Nanobody variants against a Bacteroidota ribonuclease P protein

The site on this target, the protein component of ribonuclease P from Bacteroidota, poses a problem of mixed chemistry. Its mostly helical surface sets nonpolar side chains among glutamines, glutamates and lysines, so a binder has to cover the greasy parts without leaving polar groups buried and unpaired. All structures here are generated by a model, and all effects on binding are computed from them, not measured.

Target sequence: MMVRHTFGKAERLKSRKSIDALFKEGQRFNMGSIRVLYRPVAQSGIRVGVGVSARQFKLAVERNRVKRLLRESYRLQKQILAPVVEHCKGLDVFFIYTAPAMPVYSALAPQMEKILTKLNTILAKESN

Starting nanobody (VHH) sequence: DVQLVESGGGLVQAGGSLRLSCAASGFTGNVIYMYWGRQAPGKGREWVSGINSEDGDYAYASSVKGRFTISRDNAKNTLYLQMNNLKPEDTALYYCARLVRIGIIVPVYWGQGTQVTVSS

Structure prediction before any mutation:
């Protein structure tokens, strides 16, 4: 059986109800140019959404590029959240790019690393 | 070759203590997170305690808080777990894990584990 290193459908936060609950009830913090919303949930696994301001990126192709870079920076580093899966049942998380300049991967990746590492610590402390 | 080697497990009576060590060798990347997990027979993995390598912040699972202490010695590249007041339900294979940034990816490395058996 071939193992895929992809960001599959089950790992994507798509439901309007789930996204609305996350934005209403979730905790949030900023790290560099990324705003993070997160909410522990009863469903198994980690579901991830990404966003960017249409005010700051007027062209759809620009917004899609920013979202792709955010997803890629998460996908390549998602193993950082391995302790979360071992500690709590599930997590909904949303990453929002908040800066006006088009990002490059090399600038996003370190921010994503720090975000995911912080989530391990926060979620361990909150479930105690 | 990268290695994580746990030691210090064994058979101990309830109320006793053990100190686990996890010696790391061969790593070339930046360590960002280190943790202990355990797996009892017939059960899933359970996170026990972890340290954020950047700021030294740490946490414990509620089942071990107050009894277990995580620590590290960066000069010896070793992670420790001091386990006091052990209970039969602490019986498990204890393993350490390390999250290491290598270029653009962050692999997770696990040791093979050390058995801890707590008799009543």
């Amino acid at each position: 059986m071939m193992v895929r290193h992809t960001f599959g459908k089950a790992e994507r936060l798509k439901s309007r109800k789930s996204i609305d609950a996350l934005f209403k009830e979730g905790q949030r913090f900023n790290m560099g140019s990324i705003r993070v919303l997160y909410r522990p949930v009863a469903q198994s696994g980690i579901r991830v959404g990404v966003g960017v301001s249409a005010r700051q990126f007027k062209l759809a192709v620009e917004r899609n590029r920013v979202k792709r870079l955010l997803r890629e920076s998460y996908r390549l580093q998602k193993q950082i959240l391995a302790p979360v899966v071992e500690h709590c049942k599930g997590l909904d998380v949303f990453f929002i790019y908040t800066a006006p300049a088009m990002p490059v991967y090399s600038a996003l990746a370190p921010q994503m690393e720090k975000i995911l590492t912080k989530l391990n610590t926060i979620l361990a402390k909150e479930s105690n | 070759d990268v290695q994580l080697v746990e030691s210090g497990g064994g058979l101990v009576q309830a109320g006793g203590s053990l100190r686990l060590s996890c010696a790391a060798s061969g790593f070339t990347g930046n360590v960002i997170y280190m943790y202990w997990g355990r797996q009892a027979p017939g059960k899933g993995r359970e996170w026990v305690s972890g340290i954020n390598s950047e700021d030294g912040d740490y946490a414990y699972a509620s089942s071990v808080k107050g009894r277990f202490t995580i620590s590290r010695d960066n000069a010896k590249n070793t992670l420790y777990l001091q386990m006091n007041n052990l209970k039969p339900e602490d019986t498990a294979l204890y393993y350490c894990a390390r999250l290491v940034r290598i270029g653009i990816i962050v692999p997770v490395y696990w040791g093979q584990g050390t058995q801890v058996t707590v008799s009543s």

Numbering runs sequentially along each chain and follows no antibody scheme. Each variant is made from, and compared with, the baseline, meaning the best design so far.

1. Tried I105R; binding to the target holds about steady, per the model. In CDR3, the isoleucine rests against target L76, whereas the arginine lies against target H5 and hydrogen-bonds to it. A nonpolar contact appears to be traded for a more polar one of similar worth. The starting design remains the baseline.

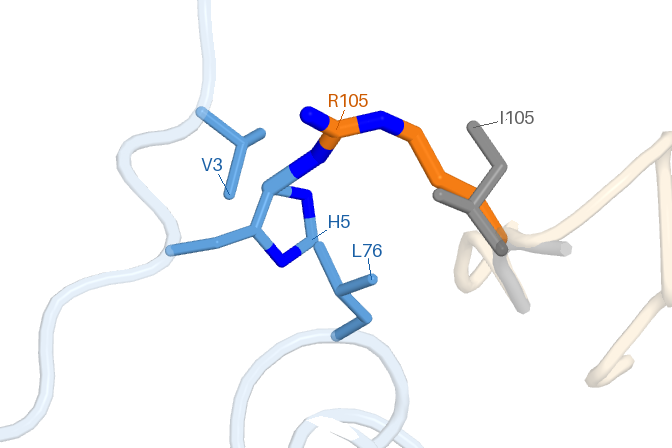
Binder mutation I105R, with the old side chain in gray, the new one in orange, and target V3, H5 and L76 in blue. Throughout, dashed lines are the polar contacts of just the one model drawn; the discussion ignores those that don't recur across predictions.

2. According to the prediction, the Y33T variant binds the target about as well as the baseline. The CDR1 tyrosine sits against target P83 and N120, while the smaller threonine only grazes target T117. New hydrogen bonds, from binder N52 to target T121 and from binder R101 to target Q77, may offset the missing ring. Y33 stays.

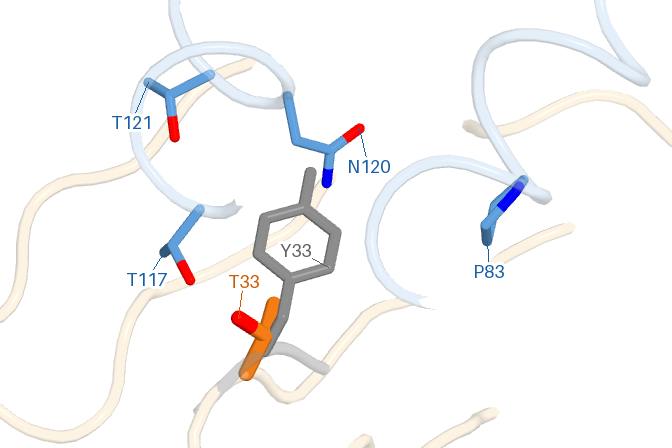
Y33T with target P83, T117, N120 and T121.

3. The L99I variant's predicted affinity for the target, compared with that of the baseline, is higher. Both isomers contact target I80 and P83 from CDR3. Elsewhere, binder R45 loses touch with target E86, and binder I105 with target L76. Branching nearer the backbone may suit this nonpolar patch, but the contacts do not explain the gain. L99I enters the baseline.

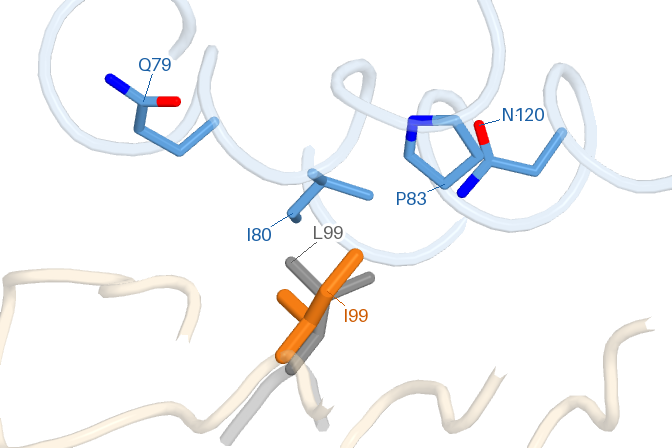
L99I with target Q79, I80, P83 and N120.

4. Consider V108S. Relative to the baseline, the computed affinity is lowered. The CDR3 valine leans on target Q79, whereas serine only brushes target M1, Q79 and A82. Binder I99 picks up contact with Q79 and binder R101 hydrogen-bonds to target Q77, yet the small, polar serine seems a poor substitute for valine's bulk. V108 stays.

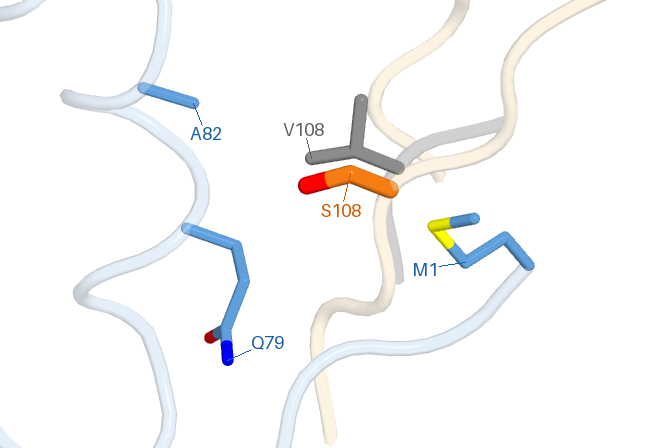
V108S with target M1, Q79 and A82.

5. The N52F variant's affinity is expected to sink far below the baseline. The CDR2 asparagine lies against target T117. With phenylalanine, the model cannot place the binder reliably, so there are no new contacts to read. A plausible inference is that the ring is too large for the space beside this helix. The mutation is dropped.

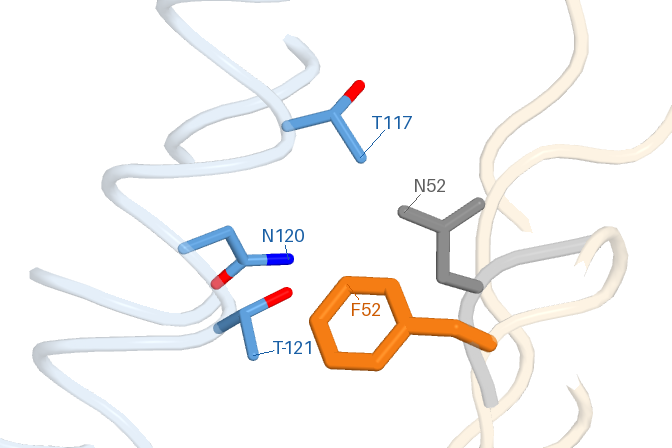
N52F with target T117, N120 and T121.

6. Tried I105R again, now alongside I99; binding to the target rises, per the model. In this baseline the isoleucine contacts target H5, which the arginine only skims. The gains lie elsewhere: a backbone hydrogen bond between binder S62 and target N128, and a hydrogen bond from binder R101 to target Q77. The benefit may therefore be indirect, and comparison with variant 1 suggests that it depends on the residue at binder position 99. I105R is carried forward.

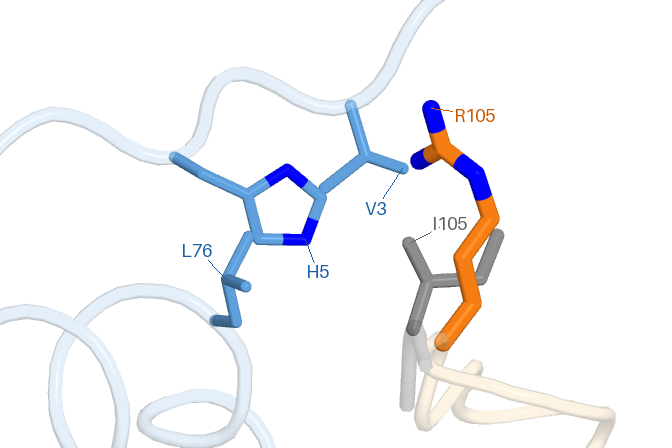
I105R with target V3, H5 and L76.

7. According to the prediction, the V31A+I32L variant binds much as the baseline does. Position 31 in CDR1 makes no lasting target contact with either side chain. Leucine at 32 keeps the isoleucine's contacts with target I80 and E113 but gives up T117. This conservative pair seems tolerated, perhaps because I80 stays covered. Neither mutation is kept.

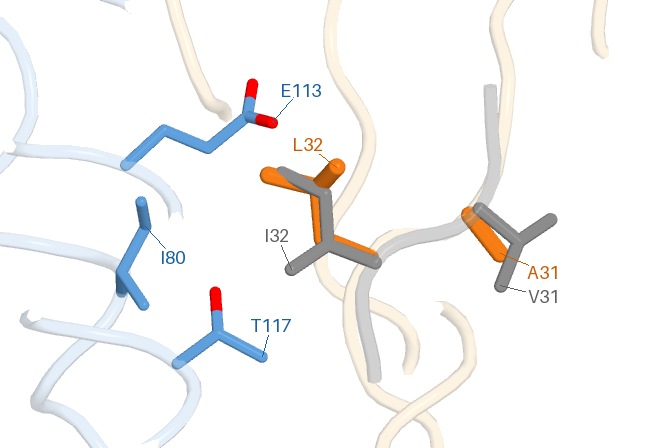
V31A+I32L with target I80, E113 and T117.

8. Consider A59R. Relative to the baseline, the modelled affinity is lowered. The CDR2 alanine fits against target A124 and K125, while arginine retains only A124. Binder D57 also loses its salt bridge to K125, although binder R45 regains contact with target E86. A long cation beside the target lysine plausibly disturbs that ion pair. A59 stays.

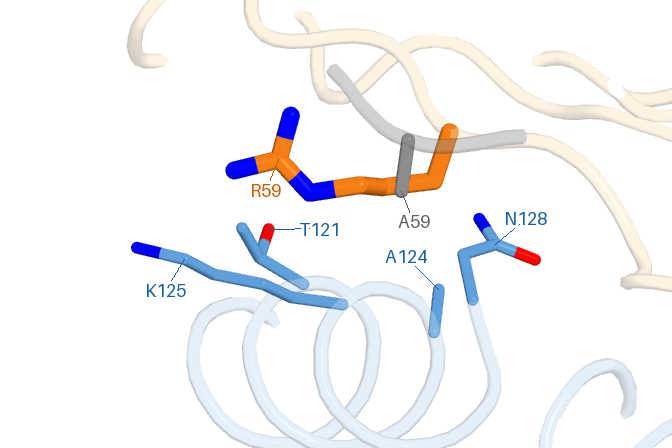
A59R with target T121, A124, K125 and N128.

9. The E54D+Y58T variant's predicted affinity stays roughly level with the baseline. In CDR2, shortening the acid at 54 reduces a salt bridge with target K114 to a glancing contact, and residue 58 remains at the fringe of target T121 and K125. Binder W110 gains a hydrogen bond to target E86, while binder D57 loses contact with T121 and binder Y60 loses its backbone hydrogen bond with target N128. These shifts may cancel or may each be minor. The baseline is unchanged.

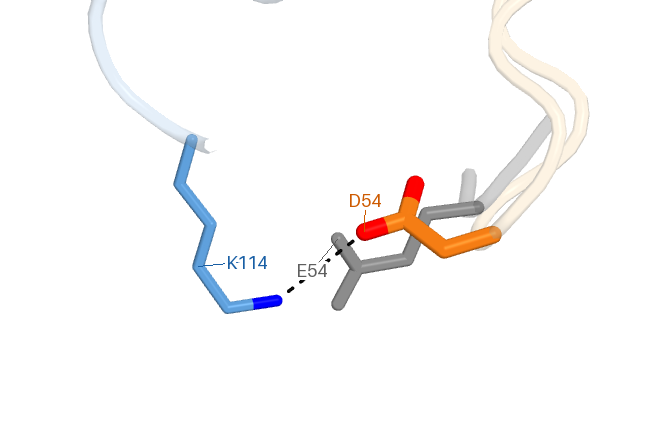
E54D with target K114.

10. Tried I99L+R105Q; binding to the target drops sharply, per the model. Leucine at 99 holds target I80 but lets go of P83, and glutamine at 105 hydrogen-bonds to target H5, which the arginine hardly reaches. Binder V106 gains a backbone hydrogen bond with target Q79, but binder Y35 loses its hydrogen bond to target E86. Both mutations remove residues favored earlier, and their shares of the loss cannot be separated. Neither is kept.

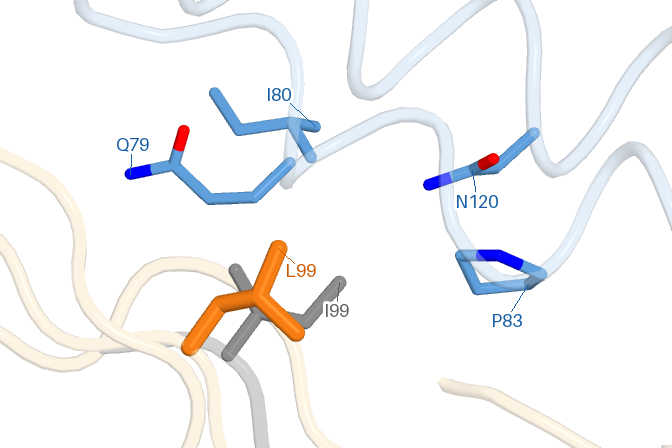
I99L with target Q79, I80, P83 and N120.

11. According to the prediction, the Y58R variant binds about the same as the baseline. The tyrosine makes only marginal contact with target T121 and K125, and the arginine only with K125. Binder D57, A59 and Y60 lose contacts with target T121, K125 and N128, respectively, at no evident cost. Together with variant 9, this suggests that side chain 58 is peripheral. Y58 stays.

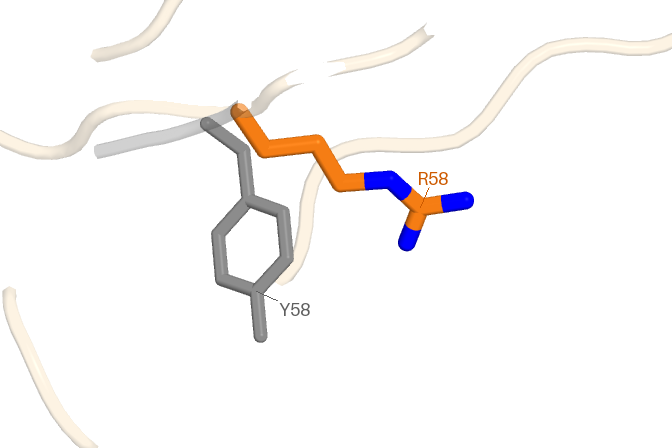
Y58R, with no target residue near enough to be drawn.

12. The I99F+V106I variant's computed affinity, compared with that of the baseline, is far lower. Before mutation, these CDR3 residues share target I80, with I99 also meeting target P83 and V106 meeting target Q77. Afterward, no dependable binding arrangement emerges. Enlarging both side chains may overcrowd the patch, though neither can be blamed individually. Both mutations are dropped.

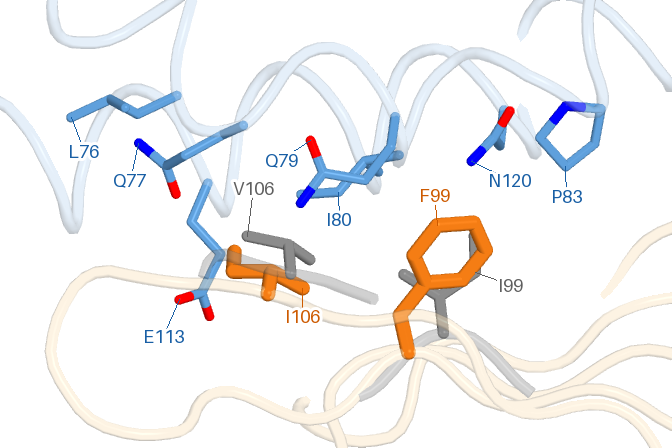
I99F+V106I with target L76, Q77, Q79, I80, P83, E113 and N120.

13. Consider R101K. Relative to the baseline, the predicted affinity is greatly lowered. The CDR3 arginine forms a salt bridge with target E113 while lying along target Q77 and hydrogen-bonding to it. Lysine keeps only the salt bridge. Charge alone thus appears insufficient, perhaps because the broad, flat guanidinium group offers surface and hydrogen-bond geometry that an amine cannot. R101 stays.

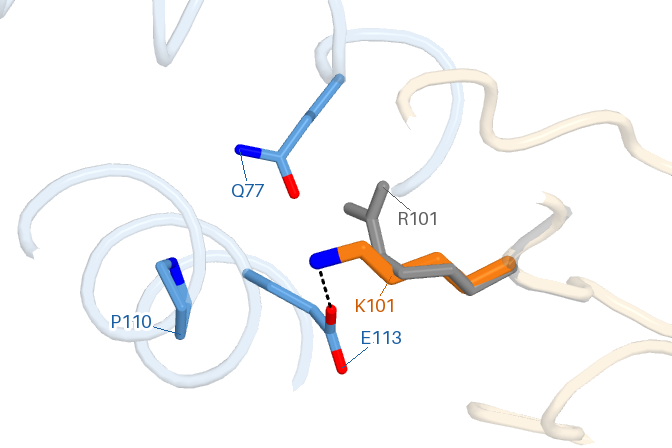
R101K with target Q77, P110 and E113.

14. The Y35F+I99L variant's affinity is expected to sink far below the baseline. Y35 in CDR1 contacts target P83 and E86 and hydrogen-bonds to the latter, while binder I99 covers target I80 and P83. The mutant yields no trustworthy complex. Phenylalanine lacks the hydroxyl for that bond, but leucine is already the less favored isomer at 99, so the hydroxyl's own value is unresolved. Neither mutation is kept.

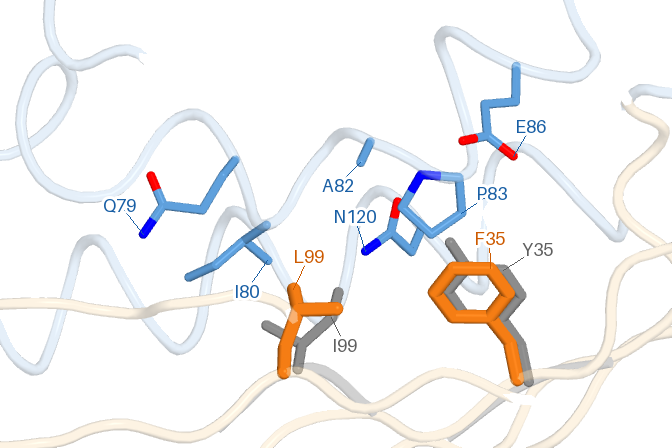
Y35F+I99L with target Q79, I80, A82, P83, E86 and N120.

15. Tried N52D+P107R; binding to the target rises, per the model. Aspartate at 52 keeps the asparagine's contact with target T117 and adds a salt bridge to target K114. Residue 107 in CDR3 only grazes target Q79, as either proline or arginine. Nearby, binder I104 gains contact with target L76, binder R105 settles against target H5, and the backbones of binder V106 and target L76 form a hydrogen bond. Binder D57 loses contact with target T121, and binder R101 loses its hydrogen bond to target Q77, so that bond alone may not explain variant 13. The gain could come from the new ion pair, from a loop freed of proline, or from both. Both mutations are carried forward.

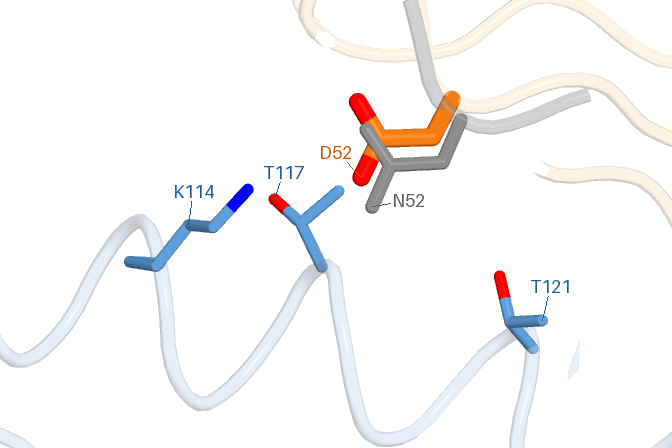
N52D with target K114, T117 and T121.

The best design overall is variant 15, which carries N52D+L99I+I105R+P107R. It is predicted to bind far better than the start, with moderate confidence in the modelled interface.

Final sequence: DVQLVESGGGLVQAGGSLRLSCAASGFTGNVIYMYWGRQAPGKGREWVSGIDSEDGDYAYASSVKGRFTISRDNAKNTLYLQMNNLKPEDTALYYCARIVRIGIRVRVYWGQGTQVTVSS

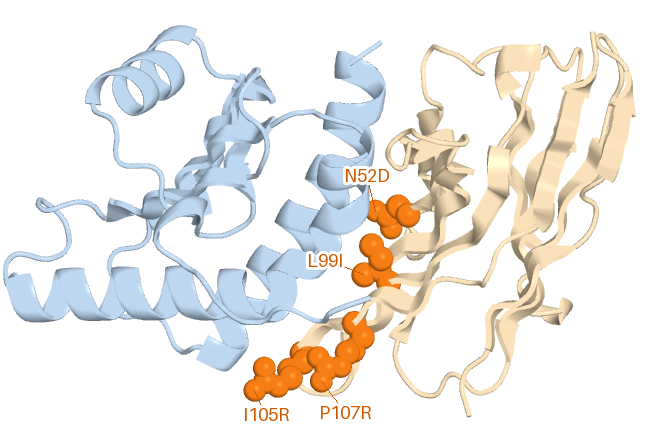
The whole final complex, with the target in pale blue, the binder in pale orange, and side chains that differ from the start as orange spheres.

The predictions favor a binder that covers target I80 and P83 with closely fitting nonpolar side chains. Isoleucine is preferred to leucine at binder position 99, surrounded by I32, Y35, W47 and V106, and valine is preferred to serine at 108, against target Q79. Binder Y35 and Y95 supply hydrogen bonds to target E86, although neither is tested alone.

Around that core, the favored design matches charges. Binder D52, E54, D55 and D57 face the target lysines K114, K118 and K125, and position 101 calls for arginine opposite target E113. Arginine at 105 helps once I99 is present, even though it ends up near the like-charged target R75, while arginine at 107 is supported only in combination with D52. Binder positions 31, 32, 33, 54 and 58 tolerate the replacements tried. The predictions argue against phenylalanine at 52, arginine at 59, lysine at 101, enlarging 99 and 106 together, and pairing leucine at 99 with either Y35F or R105Q.